The starting design was an antibody Fv set across a short helix of Pli1, an E3 SUMO ligase from Schizosaccharomyces pombe, with its VH loops reaching onto a nearby strand and loop. The structures and outcomes here were all computed rather than measured, so read every effect on binding as a prediction.

Target: YSRPFAPVVHSRIRFRKSPFYDILEQFNAPFVVPACVGTRNTISFSFHVTPPALSKLLNDPKQYRVYLFSTPSETIGFGNCLMEFPTPQMELRINNQVAHANYRRLKGKPGTTNPADITDLVSKYAGPPGNNVVIYYMNSTKSYSVVVCFVKVY

Starting Fv: VH: EVQLVESGGGLVQPGGSLRLSCAASGFTFSDYYIHWVRQAPGKGLEWVAYITPYSGYTRYADSVKGRFTISADTSKNTAYLQMNSLRAEDTAVYYCARWRYRAFDIWGQGTLVTVSS VL: DIQMTQSPSSLSASVGDRVTITCRASQSISSYVAWYQQKPGKAPKLLIYYASSLQSGVPSRFSGSRSGTDFTLTISSLQPEDFATYYCQQYDNLPYTFGQGTKVEIK

Predicted complex (target, then binder):
């Protein structure tokens, strides 16, 4: 296996359009966070910011952000995916710093959960290092697919 | 003095291979994307590829994807471009250049690759 | 891919002349444009980044501007050392792309 493969699940996740942002780029292949009932799990992955995205983040920080998105893995092939975190019993760390996000669904309504804005935790000034995402979680009844995206906000 | 120096260019037949080197000095190598940009004789500039030297992330132009491989050795402050299955249209001066978030502020002197029968 | 269409392809000018070179982007790219100078047998040298910001060590006779998708490099008073080829480059998205170049020659 010396050749690069197209990812088998190589699909970009197509989230429902938002009036508040446009998704410009997905930095990672959808990363699976497996279901975990009655136990705790820790899982991690990496992404890097591409050169054009870094230029925008540093030159136009009011317009450009880095968001972490999540949706049930079973839905990623259909489009119009809704933002949903695996469980409210989770902690997200970016480069070993706790991200501030609301993991709960408002009143059980689909599409009421905002993606996590992790922009200020992304490594921007030390050059082009990888960024590490660690997810601590428990009591997720489904598998979730997680992507980090470059967005333009309005 | 901040410097990039390319080496490894030369004459090669179609289908052949070459490995270019880009040696960096005078700056923190891991703080920059390292890019290759080429210029065919009498023509303009074409972006080829980049690497993040420390973390190893890479991207390639469609014209070279599958044939060229960029790599880095941070212990030597050197990036490499392995060029396989070379074609006449790959004939160019190959520059390495550093990028952080503004522009290509430092370029090497270039190394000429000629692909000809 | 984003195309950068540069004009003119060449121009002749005298020392002291005001020189203007234009690039047009094929789509909206905000201010993510750089300008380079290249002399024969040499690597490109950065002049302008972010459409209008002057690189350190570059003479103030060089300036850049943007109007929509049109980007302009201006040399306010051409000097003998400014006879070279000039390239614009977009860095809004990969692949990075360059204009075809403008050769500035002695009249």
């Amino acid at each position: 296996y010396s050749r690069p493969f197209a990812p088998v699940v190589h699909s970009r996740i197509r989230f429902r359009k938002s009036p508040f942002y446009d998704i410009l780029e997905q930095f990672n292949a959808p990363f699976v966070v497996p279901a975990c009932v009655g136990t705790r799990n820790t899982i991690s992955f990496s992404f890097h910011v591409t050169p054009p995205a870094l230029s925008k983040l540093l030159n136009d920080p009011k317009q450009y952000r880095v968001y972490l998105f999540s949706t049930p893995s079973e839905t990623i092939g259909f489009g119009n995916c809704l933002m949903e975190f695996p469980t409210p019993q989770m902690e997200l760390r970016i480069n070993n710093q706790v991200a501030h996000a609301n993991y709960r669904r408002l009143k059980g309504k689909p599409g009421t959960t905002n993606p996590a804005d992790i922009t200020d935790l992304v490594s921007k000034y030390a050059g082009p290092p990888g960024n590490n995402v660690v997810i601590y979680y428990m009591n997720s009844t489904k598998s979730y697919s997680v992507v980090v995206c470059f967005v333009k906000v309005y | 003095e901040v410097q990039l120096v390319e080496s490894g260019g030369g004459l090669v037949q179609p289908g052949g291979s070459l490995r270019l080197s880009c040696a960096a000095s005078g700056f923190t190598f891991s703080d920059y994307y390292i890019h290759w940009v080429r210029q065919a004789p009498g023509k303009g500039l074409e972006w080829v590829a980049y690497i993040t030297p420390y973390s190893g992330y890479t991207r390639y132009a469609d014209s070279v994807k599958g044939r060229f491989t960029i790599s880095a050795d941070t212990s030597k402050n050197t990036a490499y471009l392995q060029m396989n299955s070379l074609r006449a249209e790959d004939t160019a001066v190959y520059y390495c250049a550093r990028w952080r978030y503004r522009a290509f502020d430092i370029w090497g002197q270039g190394t000429l690759v000629t692909v000809s029968s | 891919d984003i195309q950068m269409t540069q004009s003119p392809s060449s121009l002749s000018a005298s020392v002291g002349d005001r020189v203007t070179i234009t690039c047009r982007a094929s789509q909206s790219i905000s201010s993510y444009v750089a300008w380079y100078q290249q002399k024969p047998g040499k690597a490109p040298k950065l002049l302008i980044y972010y459409a209008s910001s002057l690189q350190s060590g570059v003479p103030s006779r060089f300036s850049g501007s943007r109007s929509g998708t049109d980007f302009t490099l201006t040399i306010s008073s051409l000097q003998p050392e400014d006879f070279a080829t000039y390239y614009c480059q977009q860095y809004d998205n990969l692949p990075y792309t360059f204009g075809q170049g403008t050769k500035v020659e002695i009249k």

Numbering runs sequentially along each chain. Binder residues carry VH or VL, and unprefixed residues are the target's.

VH Y33 lay against T50, P51, L54 and P128, while VH Y101 rested on L54 and L58. VL Y32 and VL Y50 hydrogen-bonded to D60, and salt bridges joined VL D92 to K56 and VH R59 to E25. Each round modified the working design, meaning the best so far.

Round 1 made the swap VL N93R, at an asparagine that grazed P52. The predicted effect was a slight improvement, and this became the working design. The arginine also only grazed P52, and VH Y101 slipped off L54, so the contacts did not explain the gain.

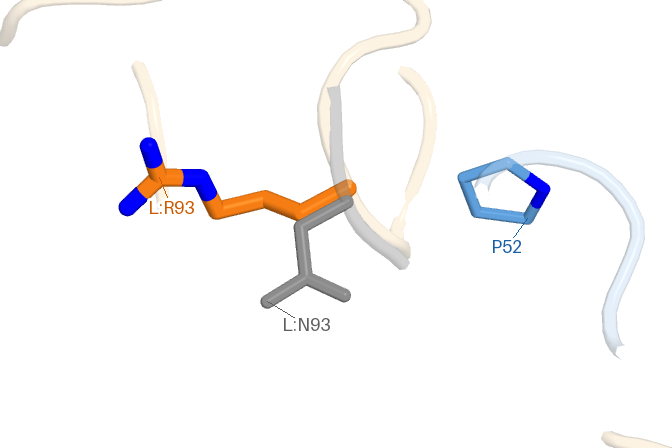
VL N93R beside P52, with the old side chain gray, the new one orange and the target blue. Throughout, dashed lines are the polar contacts of just the one model drawn; some don't hold up in repeat predictions, and the text doesn't count them.

Round 2 tried VL Y50K + VL R93N. The tyrosine had leaned on N59 and D60 and hydrogen-bonded to the latter, while the arginine had brushed P52. Introducing the pair lowered predicted affinity, so it was dropped. The lysine stayed against N59 and formed a salt bridge with D60, and the asparagine brushed P52. Undoing the previous gain may have contributed to the loss.

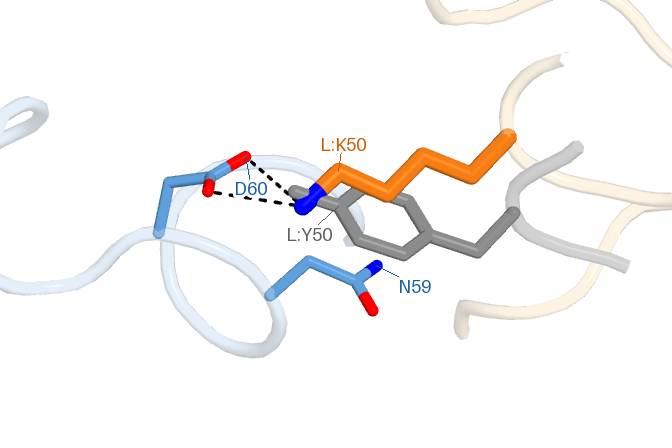
VL Y50K with N59 and D60.

Round 3 combined VL S30Y + VL Y50K + VL R93N, adding to that pair a swap at a serine with no lasting target contact. The set probably impaired binding severely and was discarded. The lysine again paired with D60, and the new tyrosine skimmed Y64 and K152. Comparison with round 2 suggested that the bulky ring was unwelcome, though such light contacts did not show why.

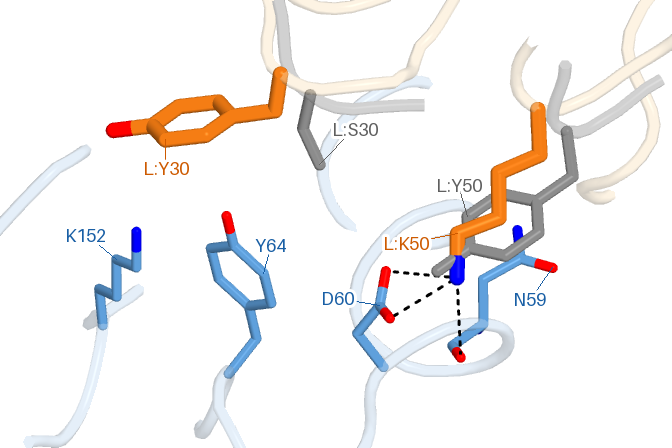
VL S30Y + VL Y50K with N59, D60, Y64 and K152.

Round 4 evaluated VH R102N + VL S28D + VL R93D. Of the old residues, only VL R93 had reached the target, faintly, at P52. This binder was predicted to bind more strongly than the working design and replaced it. VH N102 hydrogen-bonded to N59, VH Y101 regained L54, and VL Y32 settled against S55 and N59. VL D28 made no stable contact, and VL D93 merely grazed P52. A short amide pairing with another amide was a plausible cause, but no swap was isolated.

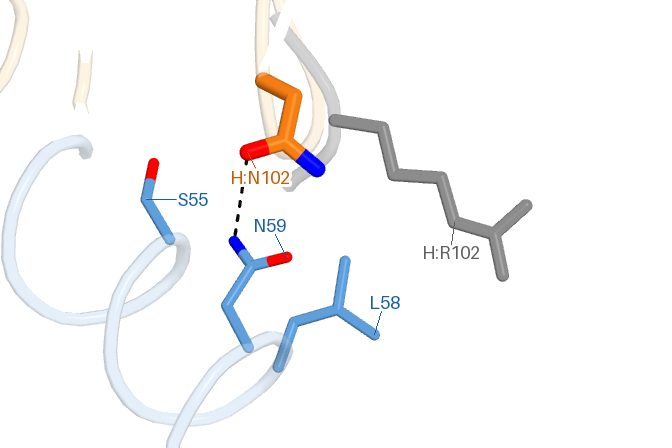
VH R102N with S55, L58 and N59.

Round 5 tried VH R100S + VL D28S + VL Y50K. The arginine had brushed L54 and A126, the aspartate had been free, and the tyrosine had held N59 and D60. The verdict was a probable impairment, and the working design stood. Neither serine engaged the target, and although the lysine bridged to D60, VL Y32 came away from S55 and N59. Looser packing along the helix may have mattered.

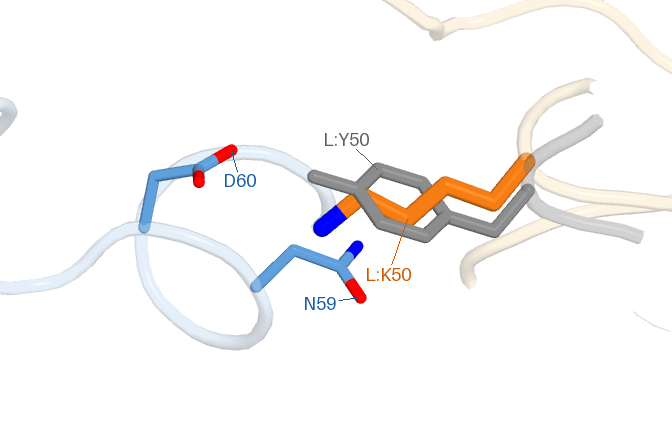
VL Y50K beside N59 and D60.

Round 6 tested VL Y50K alone, replacing the same ring at N59 and D60. The swap left predicted affinity about level and was not kept. The lysine lay against N59 and exchanged the hydrogen bond to D60 for a salt bridge. Exposed charge pairs often barely repay the cost of shedding water, which could explain an even trade.

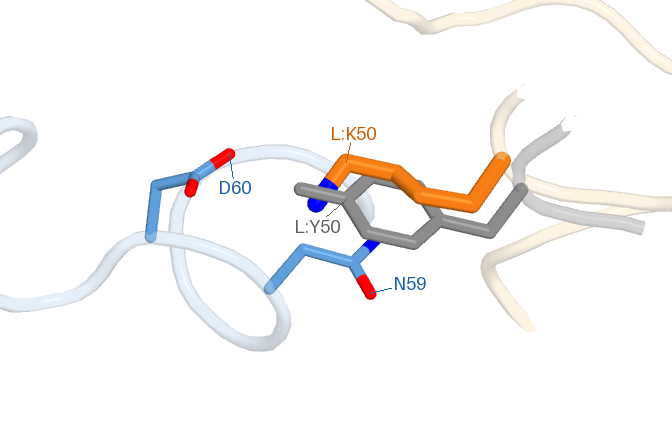
The VL Y50K swap near N59 and D60.

Round 7 made VH S55T, at a serine lightly touching P128 and G130. It probably made no difference to binding and was left out. The threonine hydrogen-bonded to the P128 backbone, but VH R59 lost its salt bridge to E25, perhaps cancelling any benefit.

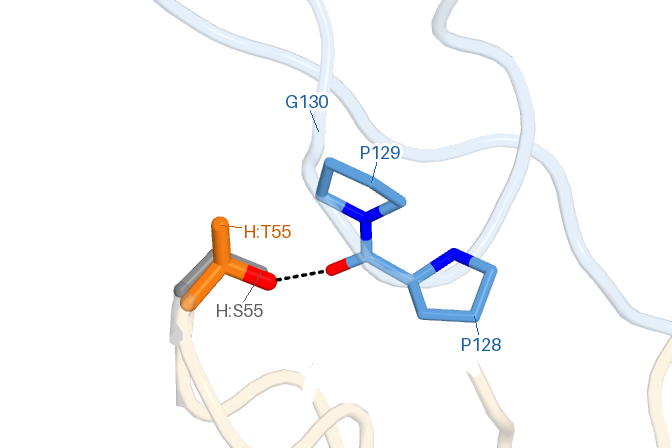
VH S55T with P128, P129 and G130.

Round 8 evaluated VH Y32E + VH Y57M + VH Y101L. In that order, the tyrosines had grazed P128, covered F47 and H48, and rested on L54 and L58. This binder was predicted to bind far more weakly than the working design and was rejected. The glutamate only skimmed A126, the methionine kept H48 but lost F47, and the leucine met L58 and Y125 but not L54. VH Y50 also lost its hydrogen bond to H48. Removing broad aromatic surfaces likely hurt, though no single swap could be blamed.

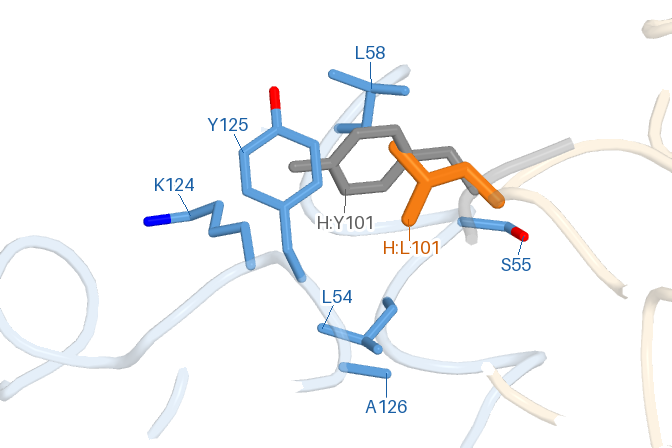
VH Y101L with L54, S55, L58, K124, Y125 and A126.

Round 9 tried VH R100N + VL D28S + VL Y50K, again replacing the arginine near L54 and A126, the free aspartate and the tyrosine on N59 and D60. The result was a probable slight impairment, so nothing carried forward. Neither the asparagine nor the serine found a steady partner, and the lysine touched N59 without bridging to D60. That missing link may have cost a little, although round 5 had fared worse with it present.

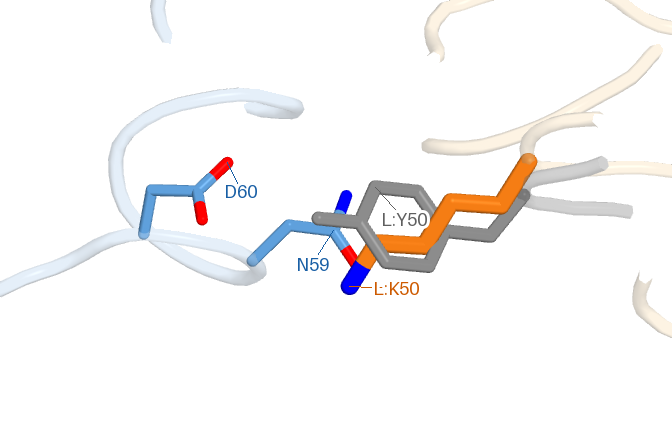
VL Y50K shown against N59 and D60.

Round 10 made VL S31N, at a serine with no stable contact. Introducing it raised predicted affinity slightly, and it joined the working design. The asparagine did not engage the target either, but VH Y101 gained packing against K124. Any benefit was presumably indirect.

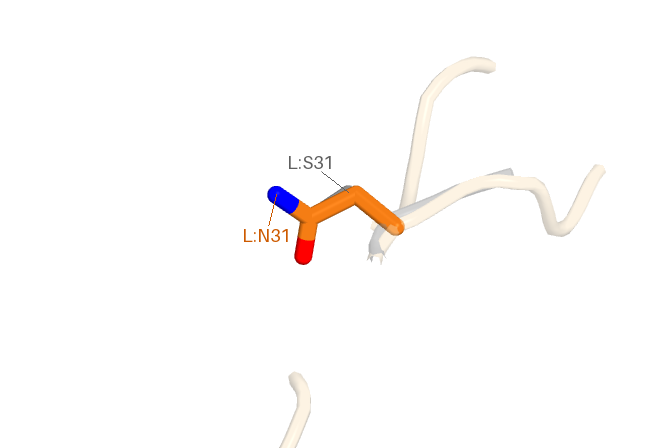
VL S31N, with no target residue near enough to draw.

Round 11 combined VH R100S + VL S30N + VL Y50R. The arginine by now lay against Y125 and A126, the serine was free, and the tyrosine still held N59 and D60. The set probably weakened binding slightly and was dropped. VL R50 hydrogen-bonded to N59 and bridged to D60, while VL N30 brushed D60 and Y64. However, VH S100 had no partner and VH Y101 let go of K124, losses that may have outweighed the new polar contacts.

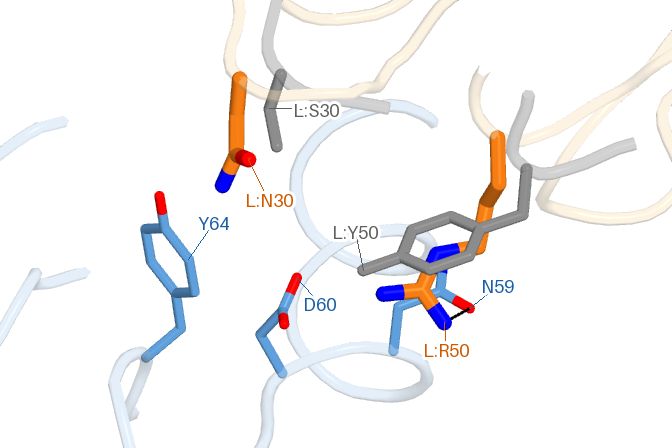
VL S30N + VL Y50R with N59, D60 and Y64.

Round 12 evaluated VH D31E + VH Y57I + VH Y101L. The aspartate had rested on A126 and VH Y57 on F47 and H48, while VH Y101 had spanned L54, L58, K124 and Y125. This binder was expected to bind more weakly than the working design and was set aside. The glutamate only skimmed G127 through P129, the isoleucine kept just H48, and the leucine held the helix but lost K124 and Y125. The tyrosines' hydrogen bonds to the backbones of F47, K124 and Y125 disappeared too. Aliphatic side chains cannot supply those bonds, which was a likely part of the cost.

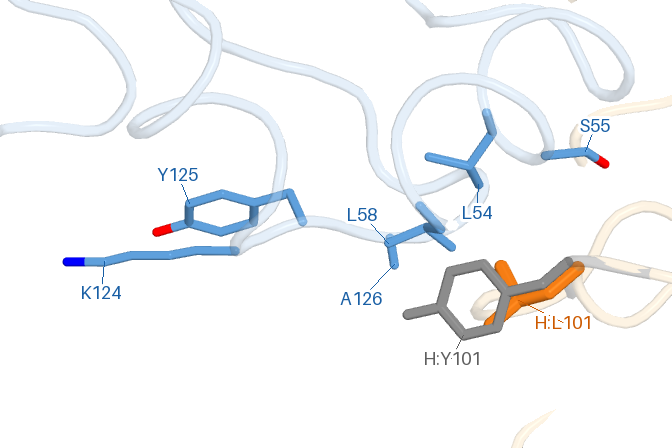
VH Y101L among L54, S55, L58, K124, Y125 and A126.

Round 13 paired VH R100S + VL Y50K, replacing the arginine on Y125 and A126 and the tyrosine on N59 and D60. This was a probable impairment and was not adopted. The serine had no lasting contact, the lysine retained only N59, and VH Y101 lost K124. Since the lysine alone had been neutral on an earlier working design, suspicion fell on losing the arginine's long side chain.

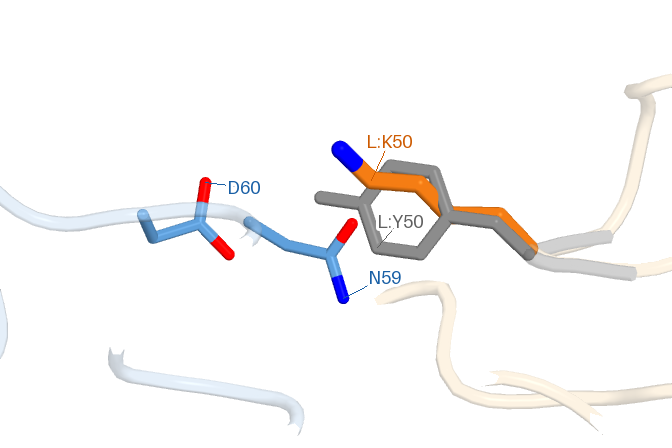
VL Y50K next to N59 and D60.

Round 14 made VH Y33F. The tyrosine had hydrogen-bonded to the V49 and T50 backbones while lying against T50, P51, L54 and P128. Removing its hydroxyl kept predicted affinity about the same, and the working design was retained. The phenylalanine lost those bonds but stayed on P51 and L54 and picked up H48, A126 and G127, suggesting that ring packing could compensate.

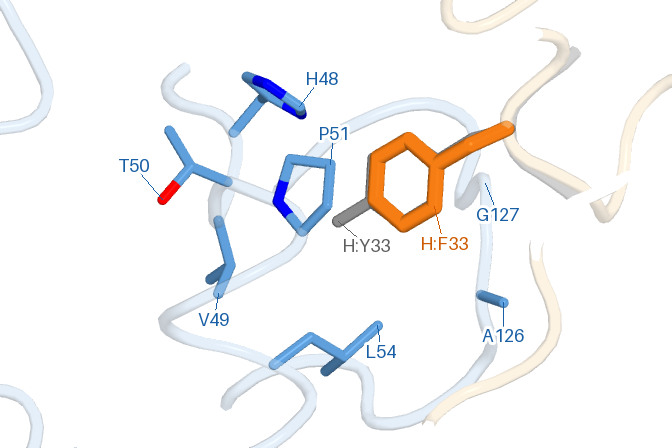
VH Y33F with H48, V49, T50, P51, L54, A126 and G127.

Round 15 combined VH S55T + VH R100S + VL Y50K. The serine had grazed P128 through G130, the arginine had lain on Y125 and A126, and the tyrosine had held N59 and D60. Together the swaps probably made no difference to binding, and they were not kept. The threonine brushed H48, VH S100 was unengaged, and the lysine touched only N59. A new hydrogen bond from VH D31 to Y125 and packing of VH T52 on H48 may have offset the penalty seen in round 13.

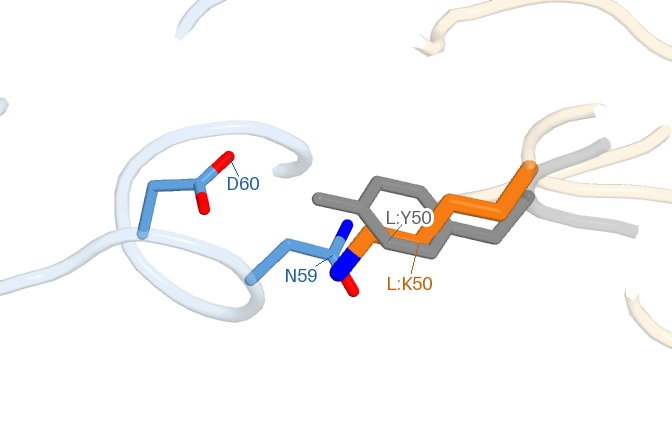
VL Y50K alongside N59 and D60.

The best design overall came from round 10 and was predicted to bind far better than the start, from which it differed by VH R102N + VL S28D + VL S31N + VL N93D.

Final Fv: VH: EVQLVESGGGLVQPGGSLRLSCAASGFTFSDYYIHWVRQAPGKGLEWVAYITPYSGYTRYADSVKGRFTISADTSKNTAYLQMNSLRAEDTAVYYCARWRYNAFDIWGQGTLVTVSS VL: DIQMTQSPSSLSASVGDRVTITCRASQDISNYVAWYQQKPGKAPKLLIYYASSLQSGVPSRFSGSRSGTDFTLTISSLQPEDFATYYCQQYDDLPYTFGQGTKVEIK

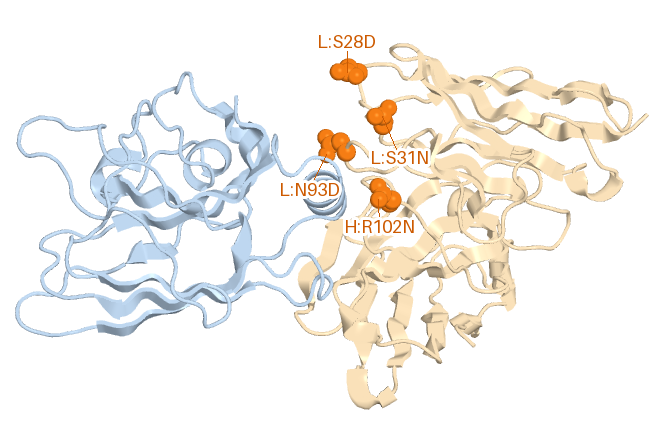
The final complex, with the target pale blue, the binder pale orange and side chains changed from the start as orange spheres.

On this target, the predictions favored aromatic packing surrounded by polar contacts. VH 33 accepted either tyrosine or phenylalanine over P51 and L54. Tyrosine appeared to suit VH 57, on F47 and H48, and VH 101, between the helix and K124 and Y125, though the two were only ever replaced together. At the helix's polar end, the favored design offered asparagine at VH 102 to N59, and tyrosines at VL 32 and VL 50 to N59 and D60. It also kept the salt bridges from VL D92 to K56 and VH R59 to E25, plus the packing of VH Y50, VL L94 and VL Y96 around P51 and P52, none of which was tested by a swap.

The predictions argued against stripping the rings from VH 57 and VH 101 together, and probably against a bulky ring at VL 30. Shortening VH R100 usually accompanied a loss, although it was never tried alone and one combination broke even. A positive charge at VL 50 brought no predicted gain, even when it formed a salt bridge with D60.